The starting design is a 124-residue nanobody, modelled with all three CDR loops and part of its framework against an SH3b domain-containing protein from Streptomyces termitum.

Target sequence: MAVKYYPVAPGYRLNVRSGPGTHYPVVRVLAEGATVPVHCQKPGEWVTGPYGTSCVWDSIGAGQYVSDSYVRTGSDGYVAPRCA

Starting nanobody: QVKLEESGGGSVQTGGSLRLTCAASGRTEDIYIMGWFRQAPGKEREFVSGITWKQGTPGYADSVKGRFTISRDNAKNTVDLQMNSLKPEDTAIYYCAADVWNSSLTVEPFFQYWGQGTQVTVSS

The two are predicted to dock like this:
Amino acid sequence: MAVKYYPVAPGYRLNVRSGPGTHYPVVRVLAEGATVPVHCQKPGEWVTGPYGTSCVWDSIGAGQYVSDSYVRTGSDGYVAPRCA
Amino acid sequence: QVKLEESGGGSVQTGGSLRLTCAASGRTEDIYIMGWFRQAPGKEREFVSGITWKQGTPGYADSVKGRFTISRDNAKNTVDLQMNSLKPEDTAIYYCAADVWNSSLTVEPFFQYWGQGTQVTVSS
């Protein structure tokens, strides 16, 4: 199945972490209006964002994770497979 | 399939405490996340607290941080929500919910199993 892209919440810049938590280093910062490929999703640190409080993190590339609470998937559920 | 049963609801005065318990039964080995949600009359259901099952990492909505504490007991398959410093705005039906891994996973809700709810009433 082709990887779907989802926008980052409007008005936010978003830290991309090397793992599923805020204790992992920031590896880059996404500009306002960015969209991200959600390859897989896995639990990590709980984060409160514009779409609620969640422990789900989205893998957007090798060693690249963002909190799902900042990604506008349009869903209250998983939109990609669980990460291996 | 997982079955969830809440207990511990009731009435207390402002500043009081209650402890809710959610007991999970059935195929509990695949539980990923347990959570508490609440719904007050005329309002939408909202997240209160959650805990990752294996790691025991807690999370809280901003409105309850510092007052509520979530914990789990993997041996008993229970999750507790200790609610301290209760306010009238905490009055709601509280629901236990579970996120269970499914090996045939397609798109599905983050929480697939829900309890019947338990009423919490906080009077002034």

Residues are numbered sequentially along each chain, not by an antibody scheme. The binder's I33, F47, T52 and T57 gather around the target's W46, T53 and C55. In CDR3, D99, E108 and F110 meet the target's Y78, while Y32, D99 and W101 reach its R82.

All structures and binding effects here are computed and would need confirming by experiment. Each step mutates the template, meaning the best design so far.

## Step 1: G50Y and P109A

The binder's G50, in CDR2, grazes the target's W46, and P109, in CDR3, brushes the target's D76, G77 and Y78. Do G50Y and P109A weaken the interaction?

Yes, the predicted interaction is far weaker, and the template stays. No reliable pose emerges. A tyrosine may not fit where glycine sat, though losing proline could also loosen CDR3.

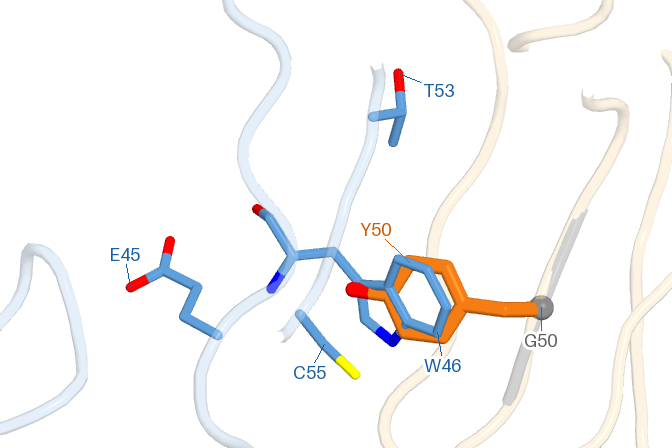
G50Y laid onto the template's pose, with the old residue gray, the new one orange and the target's E45, W46, T53 and C55 blue. Dashes in these pictures mark polar contacts in a single prediction; the text goes by what most predictions agree on, which may be fewer bonds.

## Step 2: G50P and D99E

G50P changes the same glycine, while D99E lengthens a binder aspartate that packs against and hydrogen-bonds to the target's Y78 and forms a salt bridge with its R82. Is this variant a poorer binder than the template?

Yes, it is predicted to be much poorer and is dropped, with its placement uncertain. Proline restricts the backbone, and glutamate keeps the charge but may overshoot its partners. Either could be responsible.

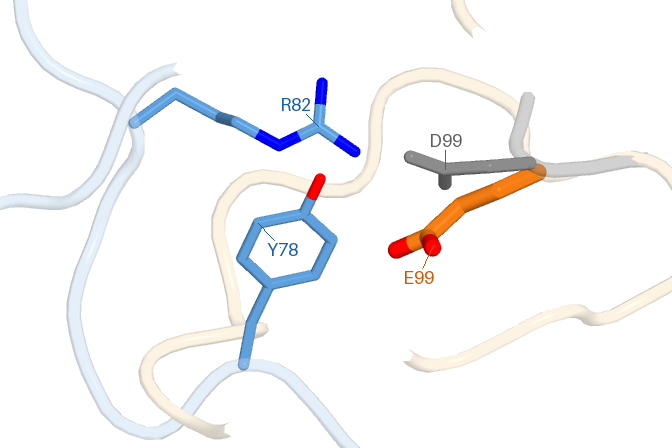
D99E laid onto the template's pose, beside the target's Y78 and R82.

## Step 3: I33V

In CDR1, I33 rests against the target's W46 and C55. Does I33V favor or disfavor binding?

It does neither in the prediction, so the template keeps isoleucine. Valine holds both contacts and adds the target's P43, while the binder's F110 loses a backbone hydrogen bond to the target's D76. Either branched, nonpolar side chain seems to suit this spot.

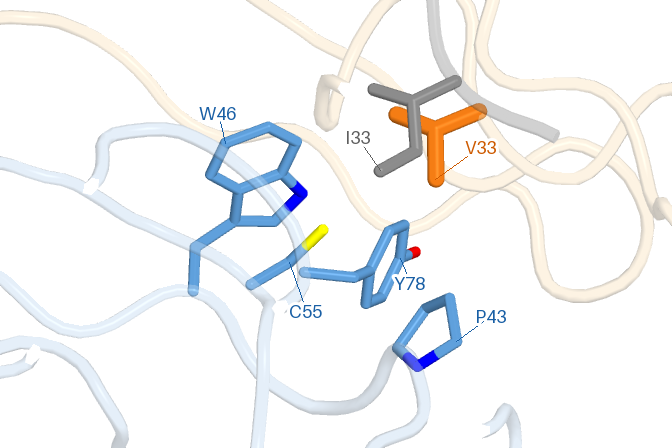
I33V among the target's P43, W46, C55 and Y78.

## Step 4: Y32N and G50K

Y32N replaces a CDR1 ring lying against the target's P43 and R82, and G50K puts lysine beside the target's W46. Is the pair harmful or helpful?

Very harmful, by the prediction, and it is discarded. With no dependable pose, one can only infer that lysine crowds the tryptophan or that asparagine is too polar to replace the ring.

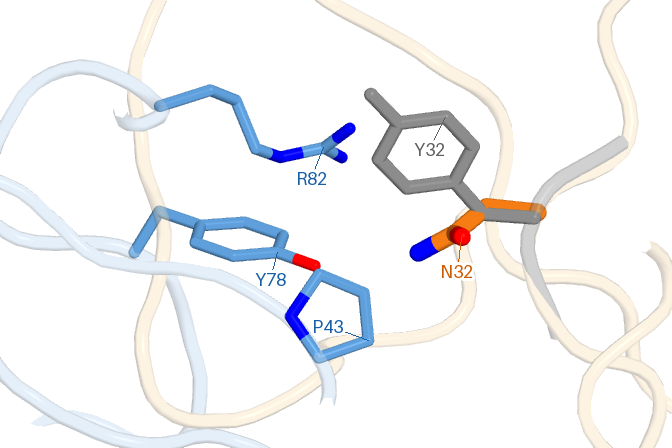
Y32N laid onto the template's pose, near the target's P43, Y78 and R82.

## Step 5: D99Q and F110N

D99Q removes the binder charge paired with the target's R82. F110N replaces a residue that nestles against the target's V56, D76, G77 and Y78. Are they expected to enhance or reduce affinity?

They are expected to reduce it, and neither is kept. The binder cannot be placed with confidence, plausibly because it gives up a salt bridge and a broad nonpolar contact together.

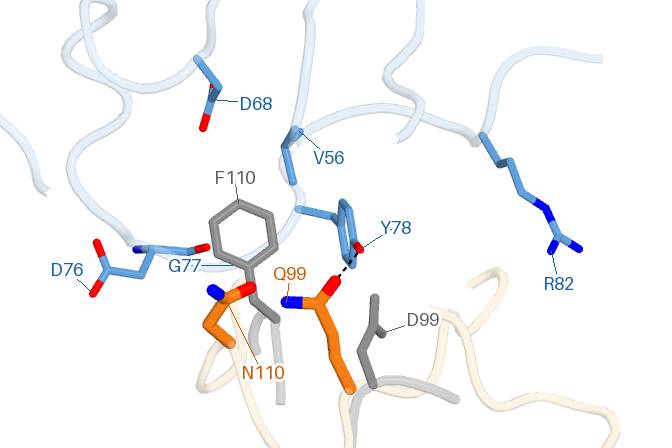
F110N and D99Q with the target's V56, D68, D76, G77, Y78 and R82.

## Step 6: I51R and F110L

The binder's I51 only skims the target's W46, while F110 covers the patch around the target's V56 and Y78. Do I51R and F110L weaken the interaction?

Yes, modelled binding falls sharply, leaving no clear pose and the template unchanged. Arginine may disturb the nanobody's own packing, and leucine may cover less surface than a flat ring.

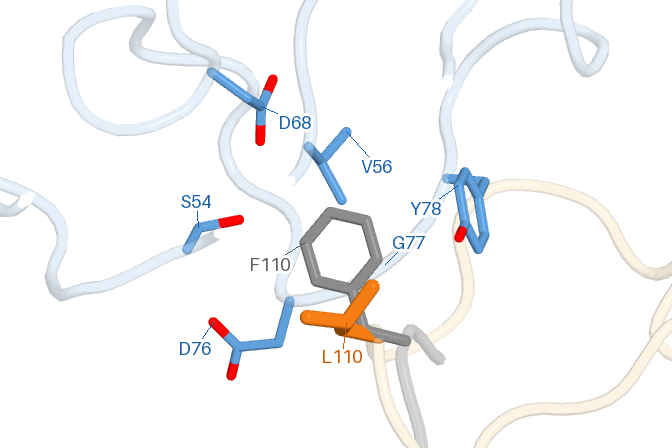
F110L laid onto the template's pose, near the target's V56, D76, G77 and Y78.

## Step 7: G50R and I51V

G50R and I51V alter neighboring CDR2 residues, both in slight contact with the target's W46. Is this variant a poorer binder than the template?

Yes, a far poorer one as computed, and it is set aside. Its contacts cannot be trusted. Valine is a mild change, so the long, charged arginine is the likelier culprit, although it is not tested alone.

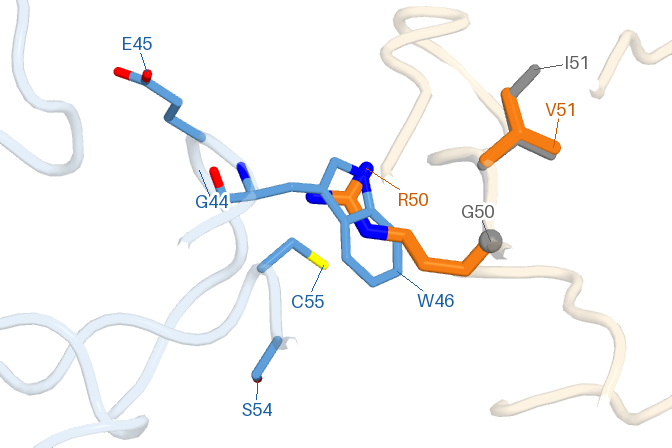
G50R and I51V laid onto the template's pose, by the target's G44, E45, W46, S54 and C55.

## Step 8: G59Y

Another CDR2 glycine, G59, also lightly touches the target's W46. Does G59Y favor or disfavor binding?

It strongly disfavors predicted binding and is not kept. This mutation alone leaves the complex without a convincing pose. The glycine probably matters for the room it leaves, or for a backbone shape that it permits.

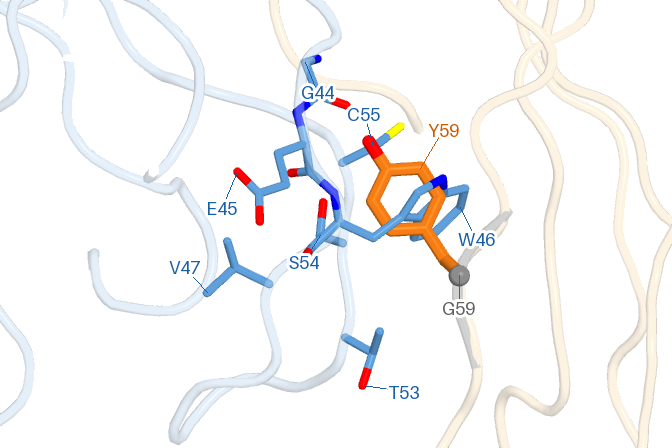
G59Y laid onto the template's pose, with target residues including W46, T53 and C55.

## Step 9: G59V and V107M

G59V puts a smaller side chain than tyrosine at that glycine, and V107M lengthens a CDR3 residue that just reaches the target's Y78 and V79. Is the pair harmful or helpful?

Apparently very harmful to modelled binding, so the template stands. There is no reliable pose to inspect. Even valine may be too much at position 59, though methionine's share is unknown.

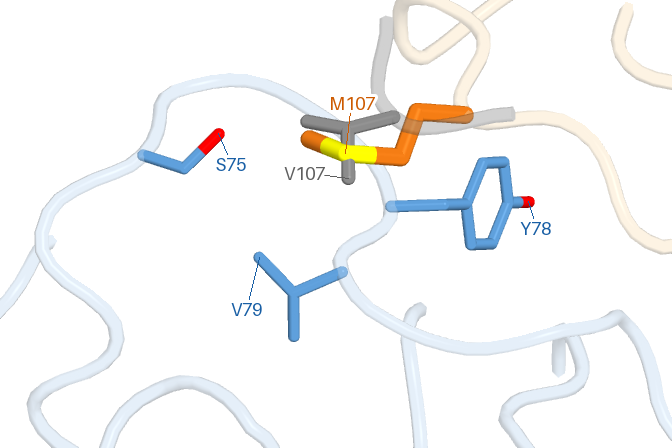
V107M beside the target's S75, Y78 and V79.

## Step 10: G59I

G59I changes only the binder's G59, at the edge of the target's W46. Is it expected to enhance or reduce affinity?

It is expected to reduce it greatly, and glycine stays. The pose is again uncertain. Every replacement tried here comes with a large loss, suggesting little tolerance for aromatic or branched side chains.

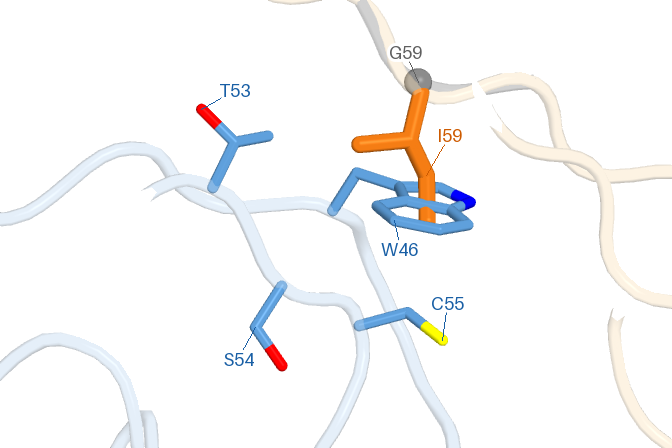
G59I laid onto the template's pose, near the target's W46, T53, S54 and C55.

## Step 11: T52L and V107Y

In CDR2, T52 sits against the target's C55, while in CDR3, V107 makes glancing contact with the target's Y78 and V79. Do T52L and V107Y weaken the interaction?

No, the predicted interaction tightens, and both mutations enter the template. L52 keeps the contact with C55, and Y107 now packs against V79. Leucine may better match the nonpolar cysteine, and tyrosine may span a gap that valine left. The credit cannot be divided between them.

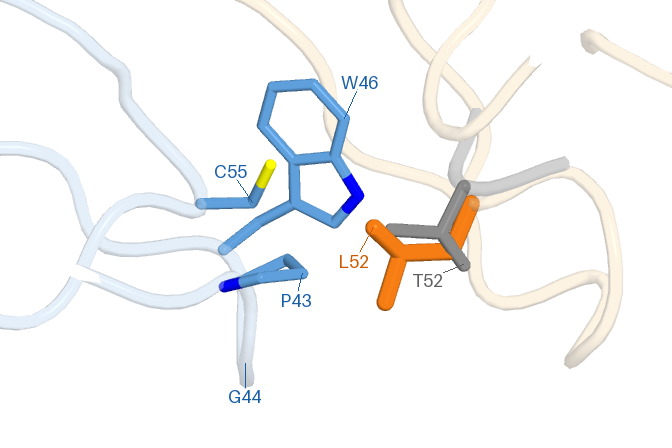
T52L with the target's P43, G44, W46 and C55.

## Step 12: T57S and W101K

The binder's T57, in CDR2, makes a backbone hydrogen bond with the target's W46, and W101, in CDR3, leans on the target's R82. Is the variant with T57S and W101K a poorer binder than the template?

No, it is predicted to be better, and it becomes the template. Serine preserves the hydrogen bond, while lysine hardly meets R82. These contacts do not explain the gain, but they suggest the tryptophan is dispensable.

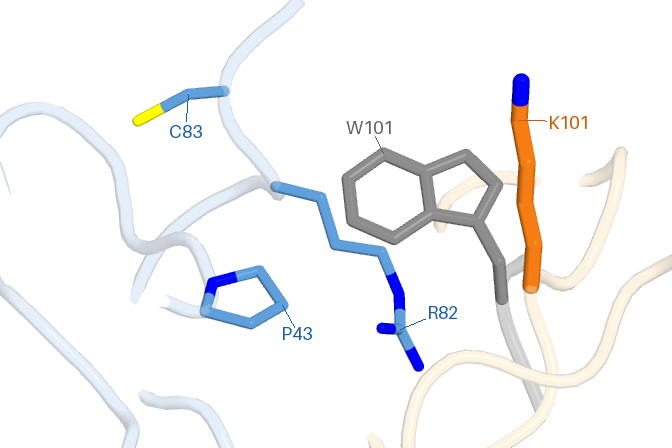
W101K near the target's P43, R82 and C83.

## Step 13: I33V and F110R

I33V again trims the binder's side chain at the target's W46 and C55. F110R replaces the residue that covers the target's V56, D76, G77 and Y78 and bonds to the backbone of D76. Does the pair favor or disfavor binding?

It disfavors computed binding and is dropped. V33 again adds the target's P43. R110 still meets V56, G77 and Y78, but loses both the packing and the hydrogen bond at D76. Since I33V alone is neutral on the starting design, arginine is the likelier cause, perhaps fitting this patch less well than a ring.

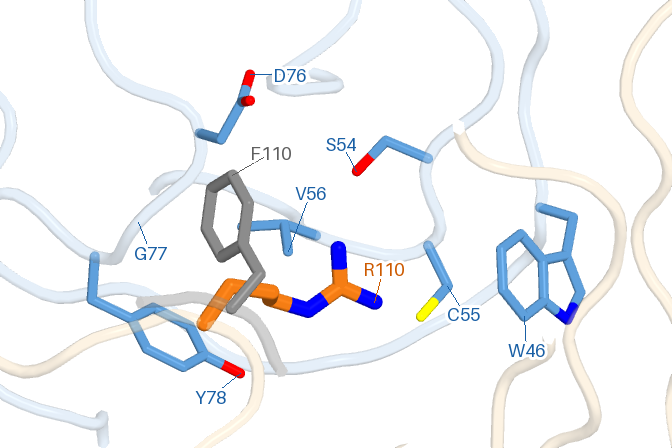
F110R with target residues including V56, D76, G77 and Y78.

## Step 14: S103Y

S103, in CDR3, has no lasting contact with the target. Is S103Y harmful or helpful?

Harmful, according to the prediction, so serine stays. Tyrosine finds no steady partner either, so the contacts offer no explanation. An effect on the loop's shape is possible.

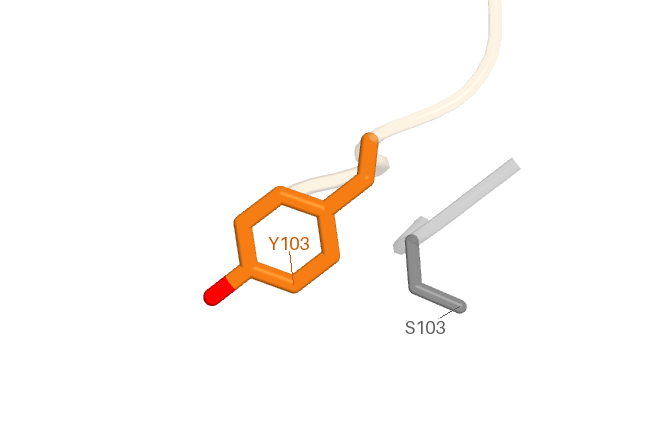
S103Y, with no target residue close enough to be drawn.

## Step 15: K54S and T106S

Neither K54 in CDR2 nor T106 in CDR3 touches the target consistently. Are K54S and T106S expected to enhance or reduce affinity?

They are expected to reduce it greatly, and neither is kept. S54 still lacks a steady contact, while S106 gains one with the target's P81, which does not account for the loss. Removing lysine's charge or altering a loop's shape might.

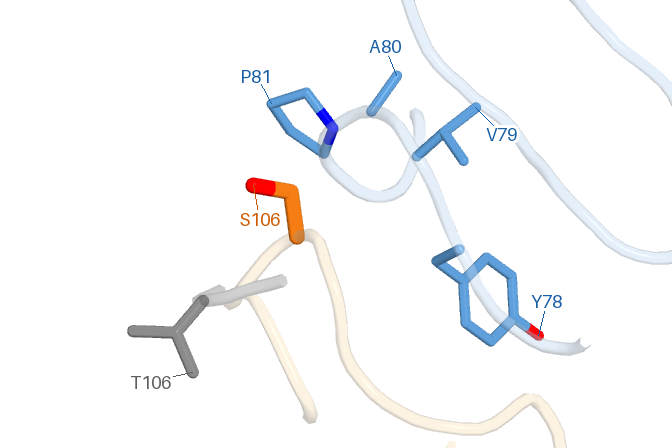
T106S with the template laid onto the new pose, beside the target's Y78, V79, A80 and P81.

## Step 16: Y32L

The ring of the binder's Y32 lies against the target's P43 and R82. Does Y32L weaken the interaction?

No, the modelled interaction tightens, and leucine is carried forward. It touches both residues only faintly, so its own contacts do not explain the gain. A smaller nonpolar side chain may let R82 settle more closely against CDR3.

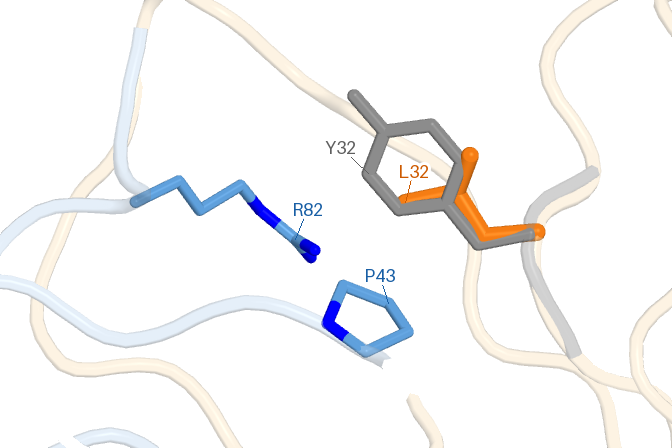
Y32L beside the target's P43 and R82.

## What this target wants

The best design carries Y32L, T52L, T57S, W101K and V107Y. It has a confidently modelled interface and is predicted to bind far better than the start.

Final nanobody: QVKLEESGGGSVQTGGSLRLTCAASGRTEDILIMGWFRQAPGKEREFVSGILWKQGSPGYADSVKGRFTISRDNAKNTVDLQMNSLKPEDTAIYYCAADVKNSSLTYEPFFQYWGQGTQVTVSS

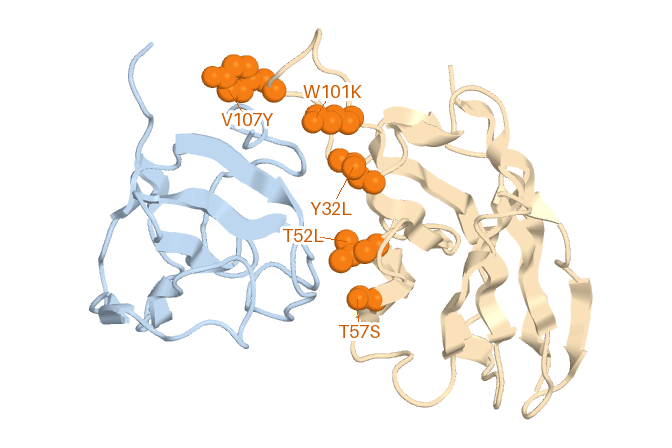
The final complex, with the target pale blue, the binder pale orange and side chains that differ from the start as orange spheres.

Around the target's W46 and C55, the predictions favor nonpolar packing from the binder's I33 (or valine), F47 and L52, with a small residue at 57 keeping the backbone hydrogen bond. They also favor leaving the binder's G50 and G59 alone. The evidence is direct for G59, whereas G50 is only changed alongside other residues.

Along the target's loop from D76 to R82, they favor a CDR3 with aromatic residues at 107 and 110 and acidic ones at 99 and 108. In the final model, Y107 covers the target's V79 and A80, and F110 covers its V56 and D76 to Y78. D99 and E108 each hydrogen-bond to Y78 and form a salt bridge with R82. The binder's V100 adds a backbone hydrogen bond to R82, and T106 rests on the target's P81.

Large rings seem unnecessary at binder positions 32 and 101. The predictions go against every variant that replaces D99 or F110, though these are all paired mutations. They also go against S103Y and against K54S with T106S, so a position without steady target contact is not necessarily free to change.